# Reshaping a nanobody against an HMA domain-containing protein

Our target is an HMA domain-containing protein from Planctomycetia: MLALLMLLAVAAPQSNAAPPAQSQPQTQTANKPLPPGVVQVQLDSLHCPSCAKQIARNLYKTPGVMRVRTDMKKDQVWITAQPKKQLDLAQVWQATKIKDAAPVTLRIGDRVFAAKDFEKAAETAARSTPAAQR

Our starting nanobody, numbered sequentially along its chain, is: QVQLQESGGGLVQAGGSLRLSCAVSGSISGIVRLGWYRQAPGKQREFVASIESGGSIEYRDSVKGRFTISRDNAKNTVYLQMNSLKPEDTAVYYCNAAREEDPDYYEYLNYWGQGTQVTVSS

Every structure here is a computed model, and every binding outcome is a prediction drawn from such models rather than a measurement.

## 1. N110Y

We begin with N110Y, and relative to the starting design, predicted binding improves greatly. With Asn110 in its CDR3 loop, the nanobody has no reliable placement on the target. Tyr110 rests against the target's Tyr60 and Met66, and its backbone hydrogen-bonds to that of Met66. The ring plausibly anchors the loop by covering this nonpolar patch. This mutant becomes our template, the best design so far, on which we build.

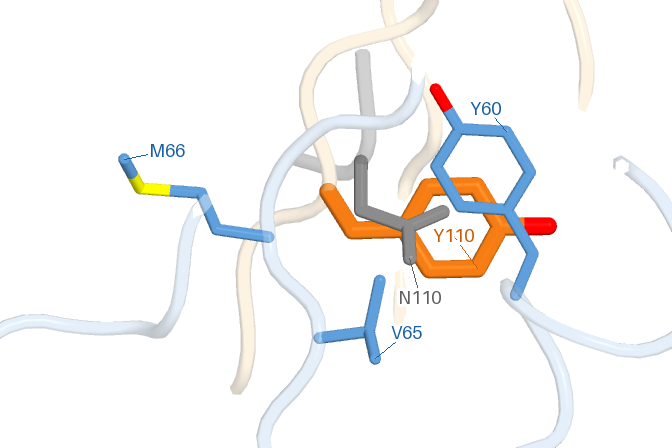
N110Y beside the target's Tyr60, Val65 and Met66, with the old side chain gray, the new one orange and target residues blue. Each close-up shows one of several predicted models, with close polar atoms joined by dashes; only those that persist from model to model count as bonds in the text.

## 2. E107W

E107W yields a binder expected to grip the target far less firmly than the template. Glu107, also in CDR3, forms salt bridges with the target's Arg67 and Arg69. Tryptophan cannot offer that negative charge, a likely reason the model no longer settles on an arrangement. We keep the glutamate.

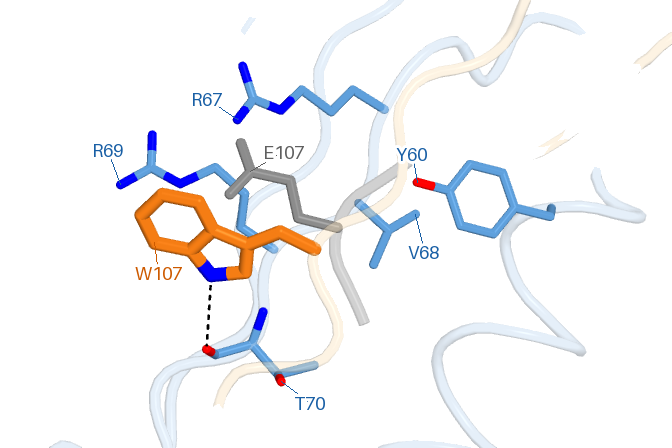
E107W with the target's Arg67, Val68 and Arg69.

## 3. Y105Q

Next is Y105Q, which hurts predicted binding badly. In the template, CDR3's Tyr105 lies against the target's Arg69 and Thr70 and pairs its backbone with Thr70. With glutamine, the docking becomes uncertain. Glutamine could make the same backbone bond, so I suspect the missing ring. Tyr105 stays.

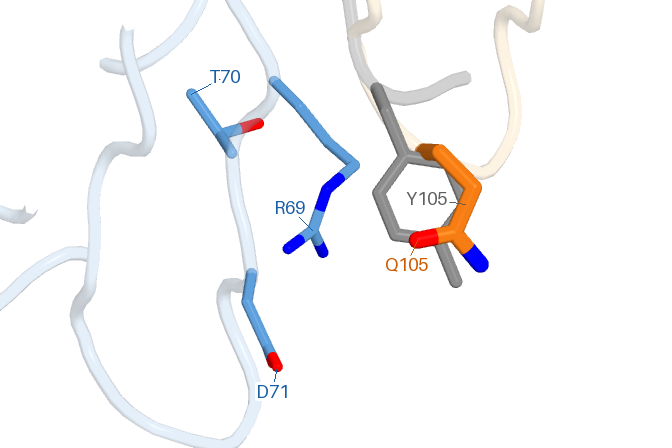
Y105Q with the target's Arg69, Thr70 and Asp71.

## 4. Y106W

The way I see it, Y106W is a large predicted loss for binding. The loop's Tyr106 sits against Ala52 and Lys53 on a target helix, whereas the tryptophan mutant has no dependable fit. Both residues are aromatic, so perhaps the larger ring is the wrong shape for this spot. The template stands.

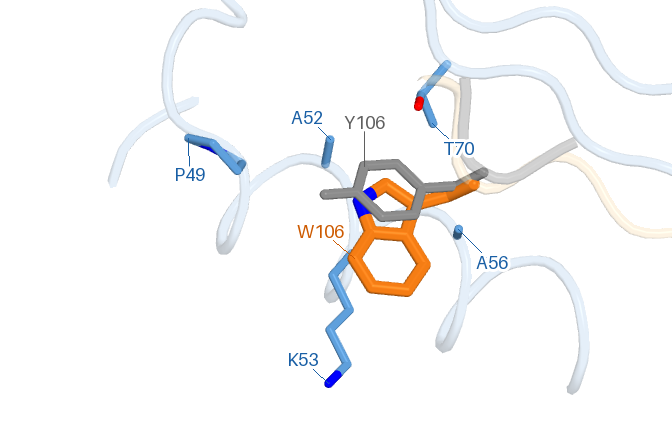
Y106W near the target's Pro49, Ala52 and Lys53.

## 5. Y106H + Y108K + L109W

The Y106H + Y108K + L109W mutant shows sharply reduced binding in the prediction. Before these CDR3 replacements, Tyr106 meets the target's Ala52 and Lys53, Tyr108 only grazes its strand from Met66 to Val68, and Leu109 leans on Met66 and Arg67. Afterward, no placement is convincing. A lysine near the target's arginines could be unwelcome, but we cannot single out any one replacement, and we keep none.

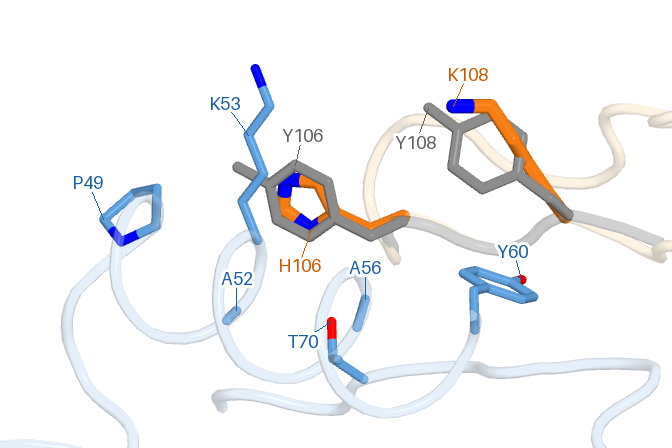
Y106H and Y108K with the target's Ala52, Lys53, Ala56 and Tyr60.

## 6. L109I

With L109I, predicted binding improves on the template. Isoleucine touches the same target residues as leucine, Met66 and Arg67, so those contacts do not explain the gain. Branching next to the backbone favors an extended chain, which may suit a loop running along a strand.

Elsewhere, the binder's Arg33 and Arg45 no longer sit near the like charges of the target's Arg57 and Lys85, although its Gln44 loses a hydrogen bond to the target's Gln91. This is our new template.

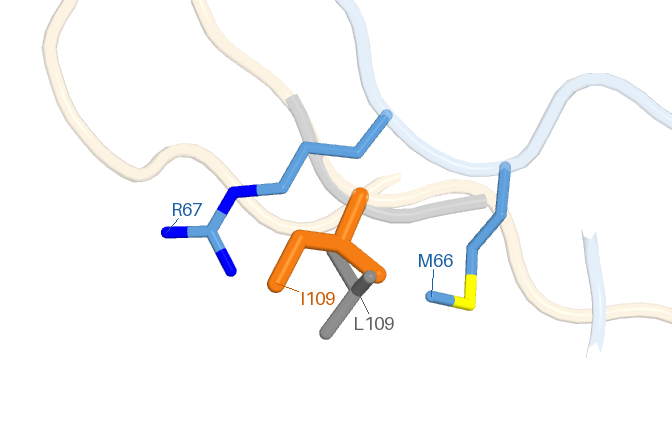
L109I against the target's Met66 and Arg67.

## 7. Y108Q + I109K + Y110K

Y108Q + I109K + Y110K gives a binder predicted to hold on far more weakly. In the template, Tyr108 and Tyr110 both contact the target's Tyr60, while Ile109 covers its Met66 and Arg67. The mutant cannot be placed with confidence. Together, these replacements strip away nonpolar surface and bring positive charge to an already positive face, and either could be responsible. We discard them.

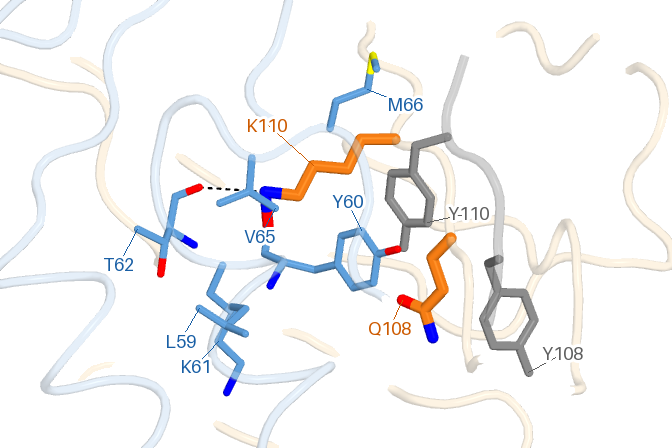
Y108Q and Y110K around the target's Tyr60, Lys61 and Met66.

## 8. G54D + A98V + Y110L

Now consider G54D + A98V + Y110L, which helps predicted binding. Position 54, in CDR2, makes no lasting contact before or after. In CDR3, Val98 reaches the target's Tyr60, which alanine does not steadily touch. Leu110 keeps the contact with Tyr60 and the backbone bond to Met66, and also nestles against that methionine.

The whole binder shifts. Its Arg33 now meets Tyr60, and its Glu52 and Glu58 form salt bridges with the target's Arg57 and Lys61, respectively. Some contacts go, including the bridge from binder Glu101 to target Arg67. A snugger fit around Tyr60 may help, but the credit belongs to the set, and all three enter the template.

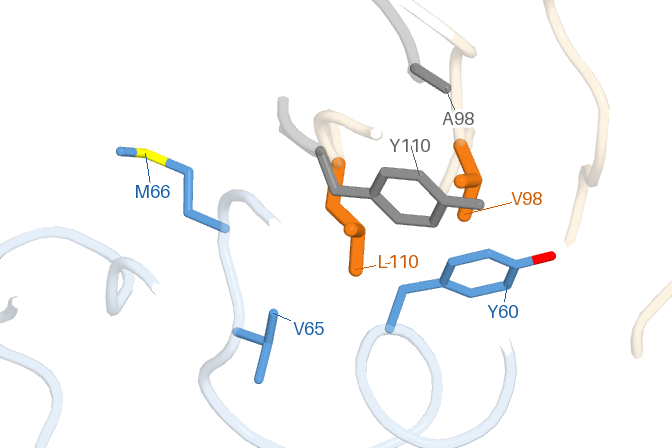
Y110L and A98V beside the target's Tyr60, Val65 and Met66.

## 9. E52Q + Y106L + I109W

As I read the prediction, E52Q + Y106L + I109W is a heavy loss. In CDR2, Gln52 merely brushes the target's Arg57, where glutamate forms a salt bridge. Tyr106 spans the target's Pro49, Ala52, Lys53 and Met72, but leucine reaches only Ala52. Trp109 adds target Met66 to the existing Arg67 contact, while the binder's Glu107 loses its bridge to Arg69. The weakened CDR3 contacts are plausible culprits, though nothing is isolated here. The template is unchanged.

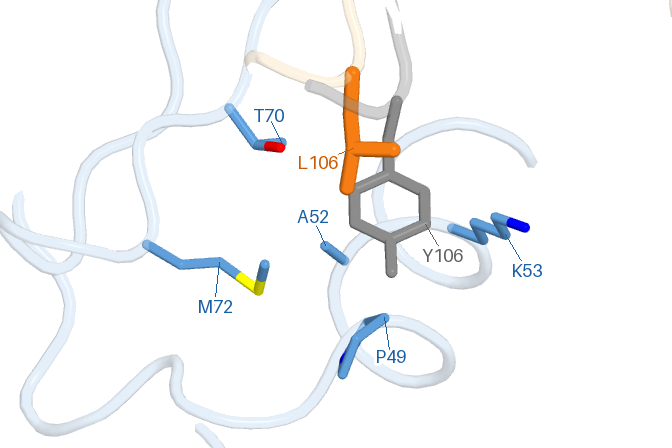
Y106L with the target's Pro49, Ala52, Lys53 and Met72.

## 10. S29F + R33T + L110N

The S29F + R33T + L110N mutant shows essentially unchanged predicted binding. In CDR1, position 29 has no steady partner either way, and Thr33 hydrogen-bonds to the target's Tyr60 in place of arginine's contacts with Tyr60 and Lys61. Asn110 retains the contact and backbone pairing with target Met66, and hydrogen-bonds to the backbone of Tyr60 and Val65.

Notice that asparagine is our starting residue at 110. In this setting, polar bonds may make up for lost nonpolar contact. With no gain, we keep the template.

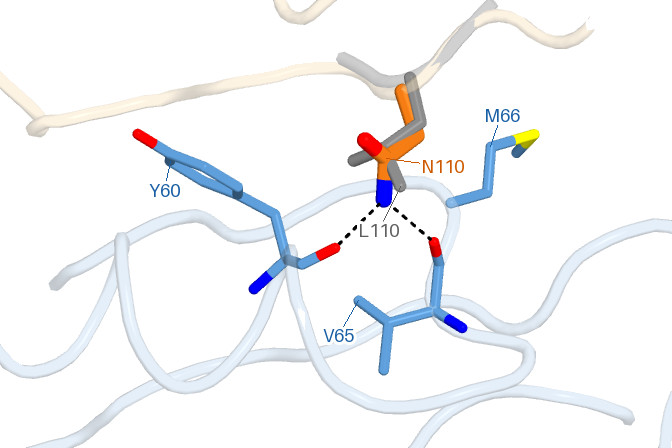
L110N beside the target's Tyr60, Val65 and Met66.

## 11. Y108W

For Y108W, predicted binding deteriorates. Tyr108 lies on the target's Ala56 and Tyr60 and pairs its backbone with Val68. Tryptophan keeps all that, extends to Ala52, Lys53 and Val68, and hydrogen-bonds to Tyr60.

But look at its neighbors in the binder. Tyr106 gains a backbone bond to target Thr70 yet loses Lys53, and Glu107 loses its bridge to Arg69. The bulkier ring seems to win contacts at their expense, so Tyr108 stays.

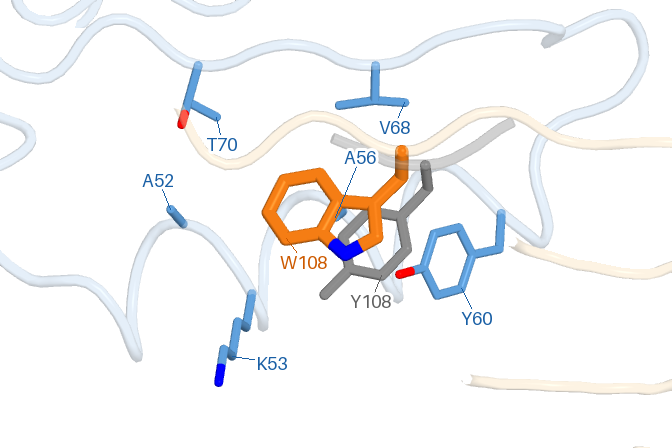
Y108W among the target's Ala52, Lys53, Ala56, Tyr60 and Val68.

## 12. Y105Q

Y105Q, made on the present template, yields a binder expected to grip less firmly. This time the complex holds together in the model. Glutamine still touches the target's Arg69 and pairs with the backbone of Thr70, but a further hydrogen bond to Thr70 disappears, as does binder Glu107's bridge to Arg69. The binder's Gln44 regains its bond to target Gln91, apparently too little to compensate. The tyrosine may help hold this stretch in position, and we retain it.

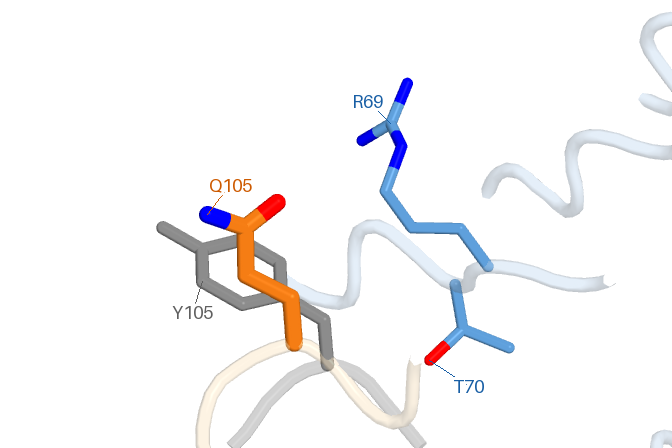
Y105Q with the target's Arg69 and Thr70.

## 13. E52A

We turn to E52A, which neither helps nor hurts predicted binding appreciably. Alanine gives up the salt bridge to the target's Arg57, and binder Arg33 slips off Tyr60. Meanwhile, the binder's Gln44 bonds to target Gln91, and its Tyr105 settles against Thr70 and Asp71. The Arg57 bridge therefore looks dispensable, perhaps because other contacts compensate. The template keeps Glu52.

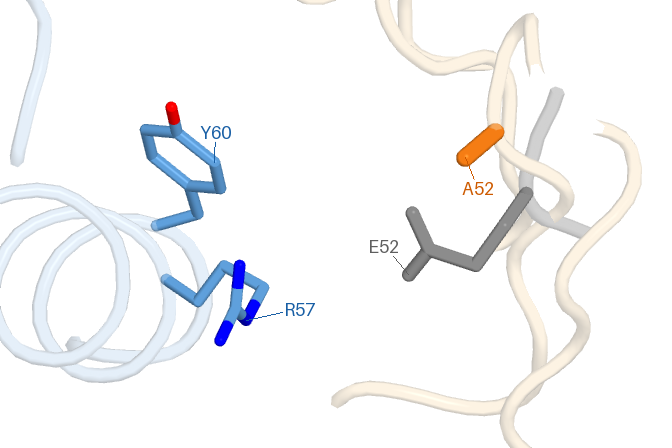
E52A near the target's Arg57 and Tyr60.

## 14. I109D

To my eye, I109D is a major predicted setback. Where isoleucine rests against the target's Arg67, aspartate forms a salt bridge with it, which sounds attractive. However, the binder's Glu107 now leans on Arg67 and loses its bridge to Arg69. I infer that the new charge pair cannot repay the lost nonpolar contact and the disturbance next door. Ile109 remains.

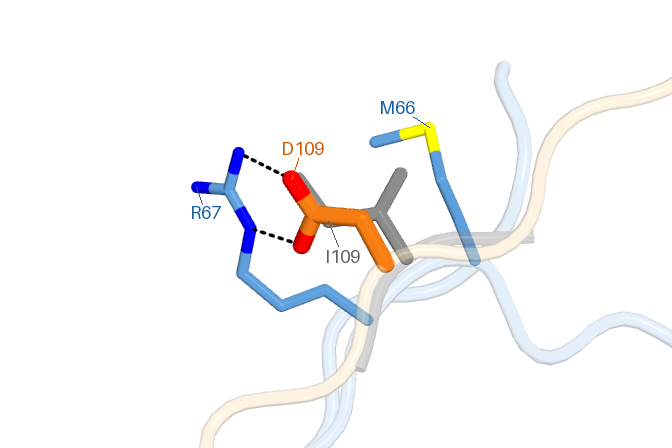
I109D with the target's Met66 and Arg67.

## 15. E107K

The E107K mutant shows greatly reduced predicted binding. Glutamate bridges the target's Arg67 and Arg69, while lysine puts a positive charge in its place, and the model finds no trustworthy arrangement. Since neutral tryptophan also fares badly here, the negative charge itself probably matters. We keep Glu107.

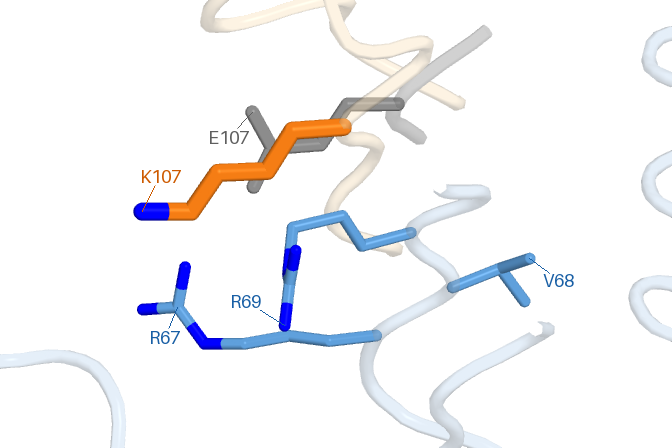
E107K facing the target's Arg67, Val68 and Arg69.

## 16. Y108T

With Y108T, predicted binding falls far below the template's. Threonine keeps the backbone pairing with the target's Val68, and both touches and hydrogen-bonds to Tyr60, but it no longer reaches Ala56. The binder's Arg33 loses Tyr60, and its Glu107 again leans on Arg67 and releases Arg69. With both a smaller and a larger residue doing worse, tyrosine appears well sized for this space, and it stays.

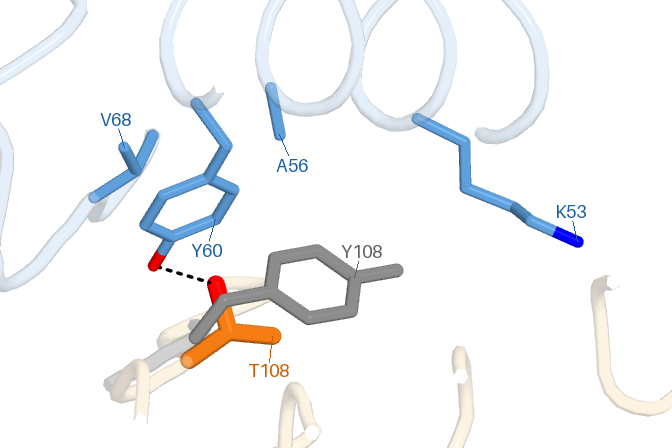
Y108T with the target's Ala56, Tyr60 and Val68.

## What this target wants

The best design is mutant 8, which differs from the start by G54D + A98V + L109I + N110L. Its modelled interface is confident, and its predicted binding is far better than at the start.

Here is its sequence: QVQLQESGGGLVQAGGSLRLSCAVSGSISGIVRLGWYRQAPGKQREFVASIESDGSIEYRDSVKGRFTISRDNAKNTVYLQMNSLKPEDTAVYYCNAVREEDPDYYEYILYWGQGTQVTVSS

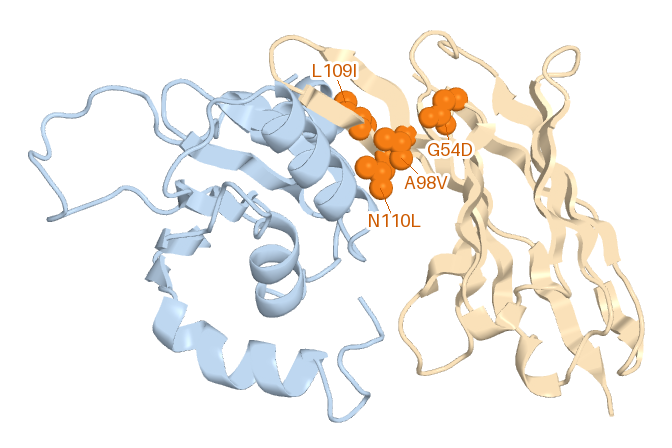
The final complex, with the target pale blue, the binder pale orange and side chains that differ from the start as orange spheres.

The predictions favor a CDR3 that runs along the target's strand, with the backbones of binder residues 105, 108 and 110 bonded to Thr70, Val68 and Met66. They favor tyrosine at 105 against the target's Arg69, at 106 against Pro49, Ala52, Lys53 and Met72, and at 108 against Ala56 and Tyr60. Position 107 calls for glutamate, bridging the target's Arg67 and Arg69. The Arg69 bridge vanishes in every losing mutant whose contacts we can read.

At binder position 109, the preference is for a compact nonpolar side chain, with isoleucine the best tried. The best design surrounds the target's Tyr60 with Val98 and Leu110, although 110 accepts other residues in the right company. The binder's Glu52 and Arg33 appear more negotiable.

What the models discourage is tryptophan at 106 through 108, shrinking those tyrosines, adding positive charge to this loop, and accepting a new contact that costs Glu107 its hold on the target's Arg69.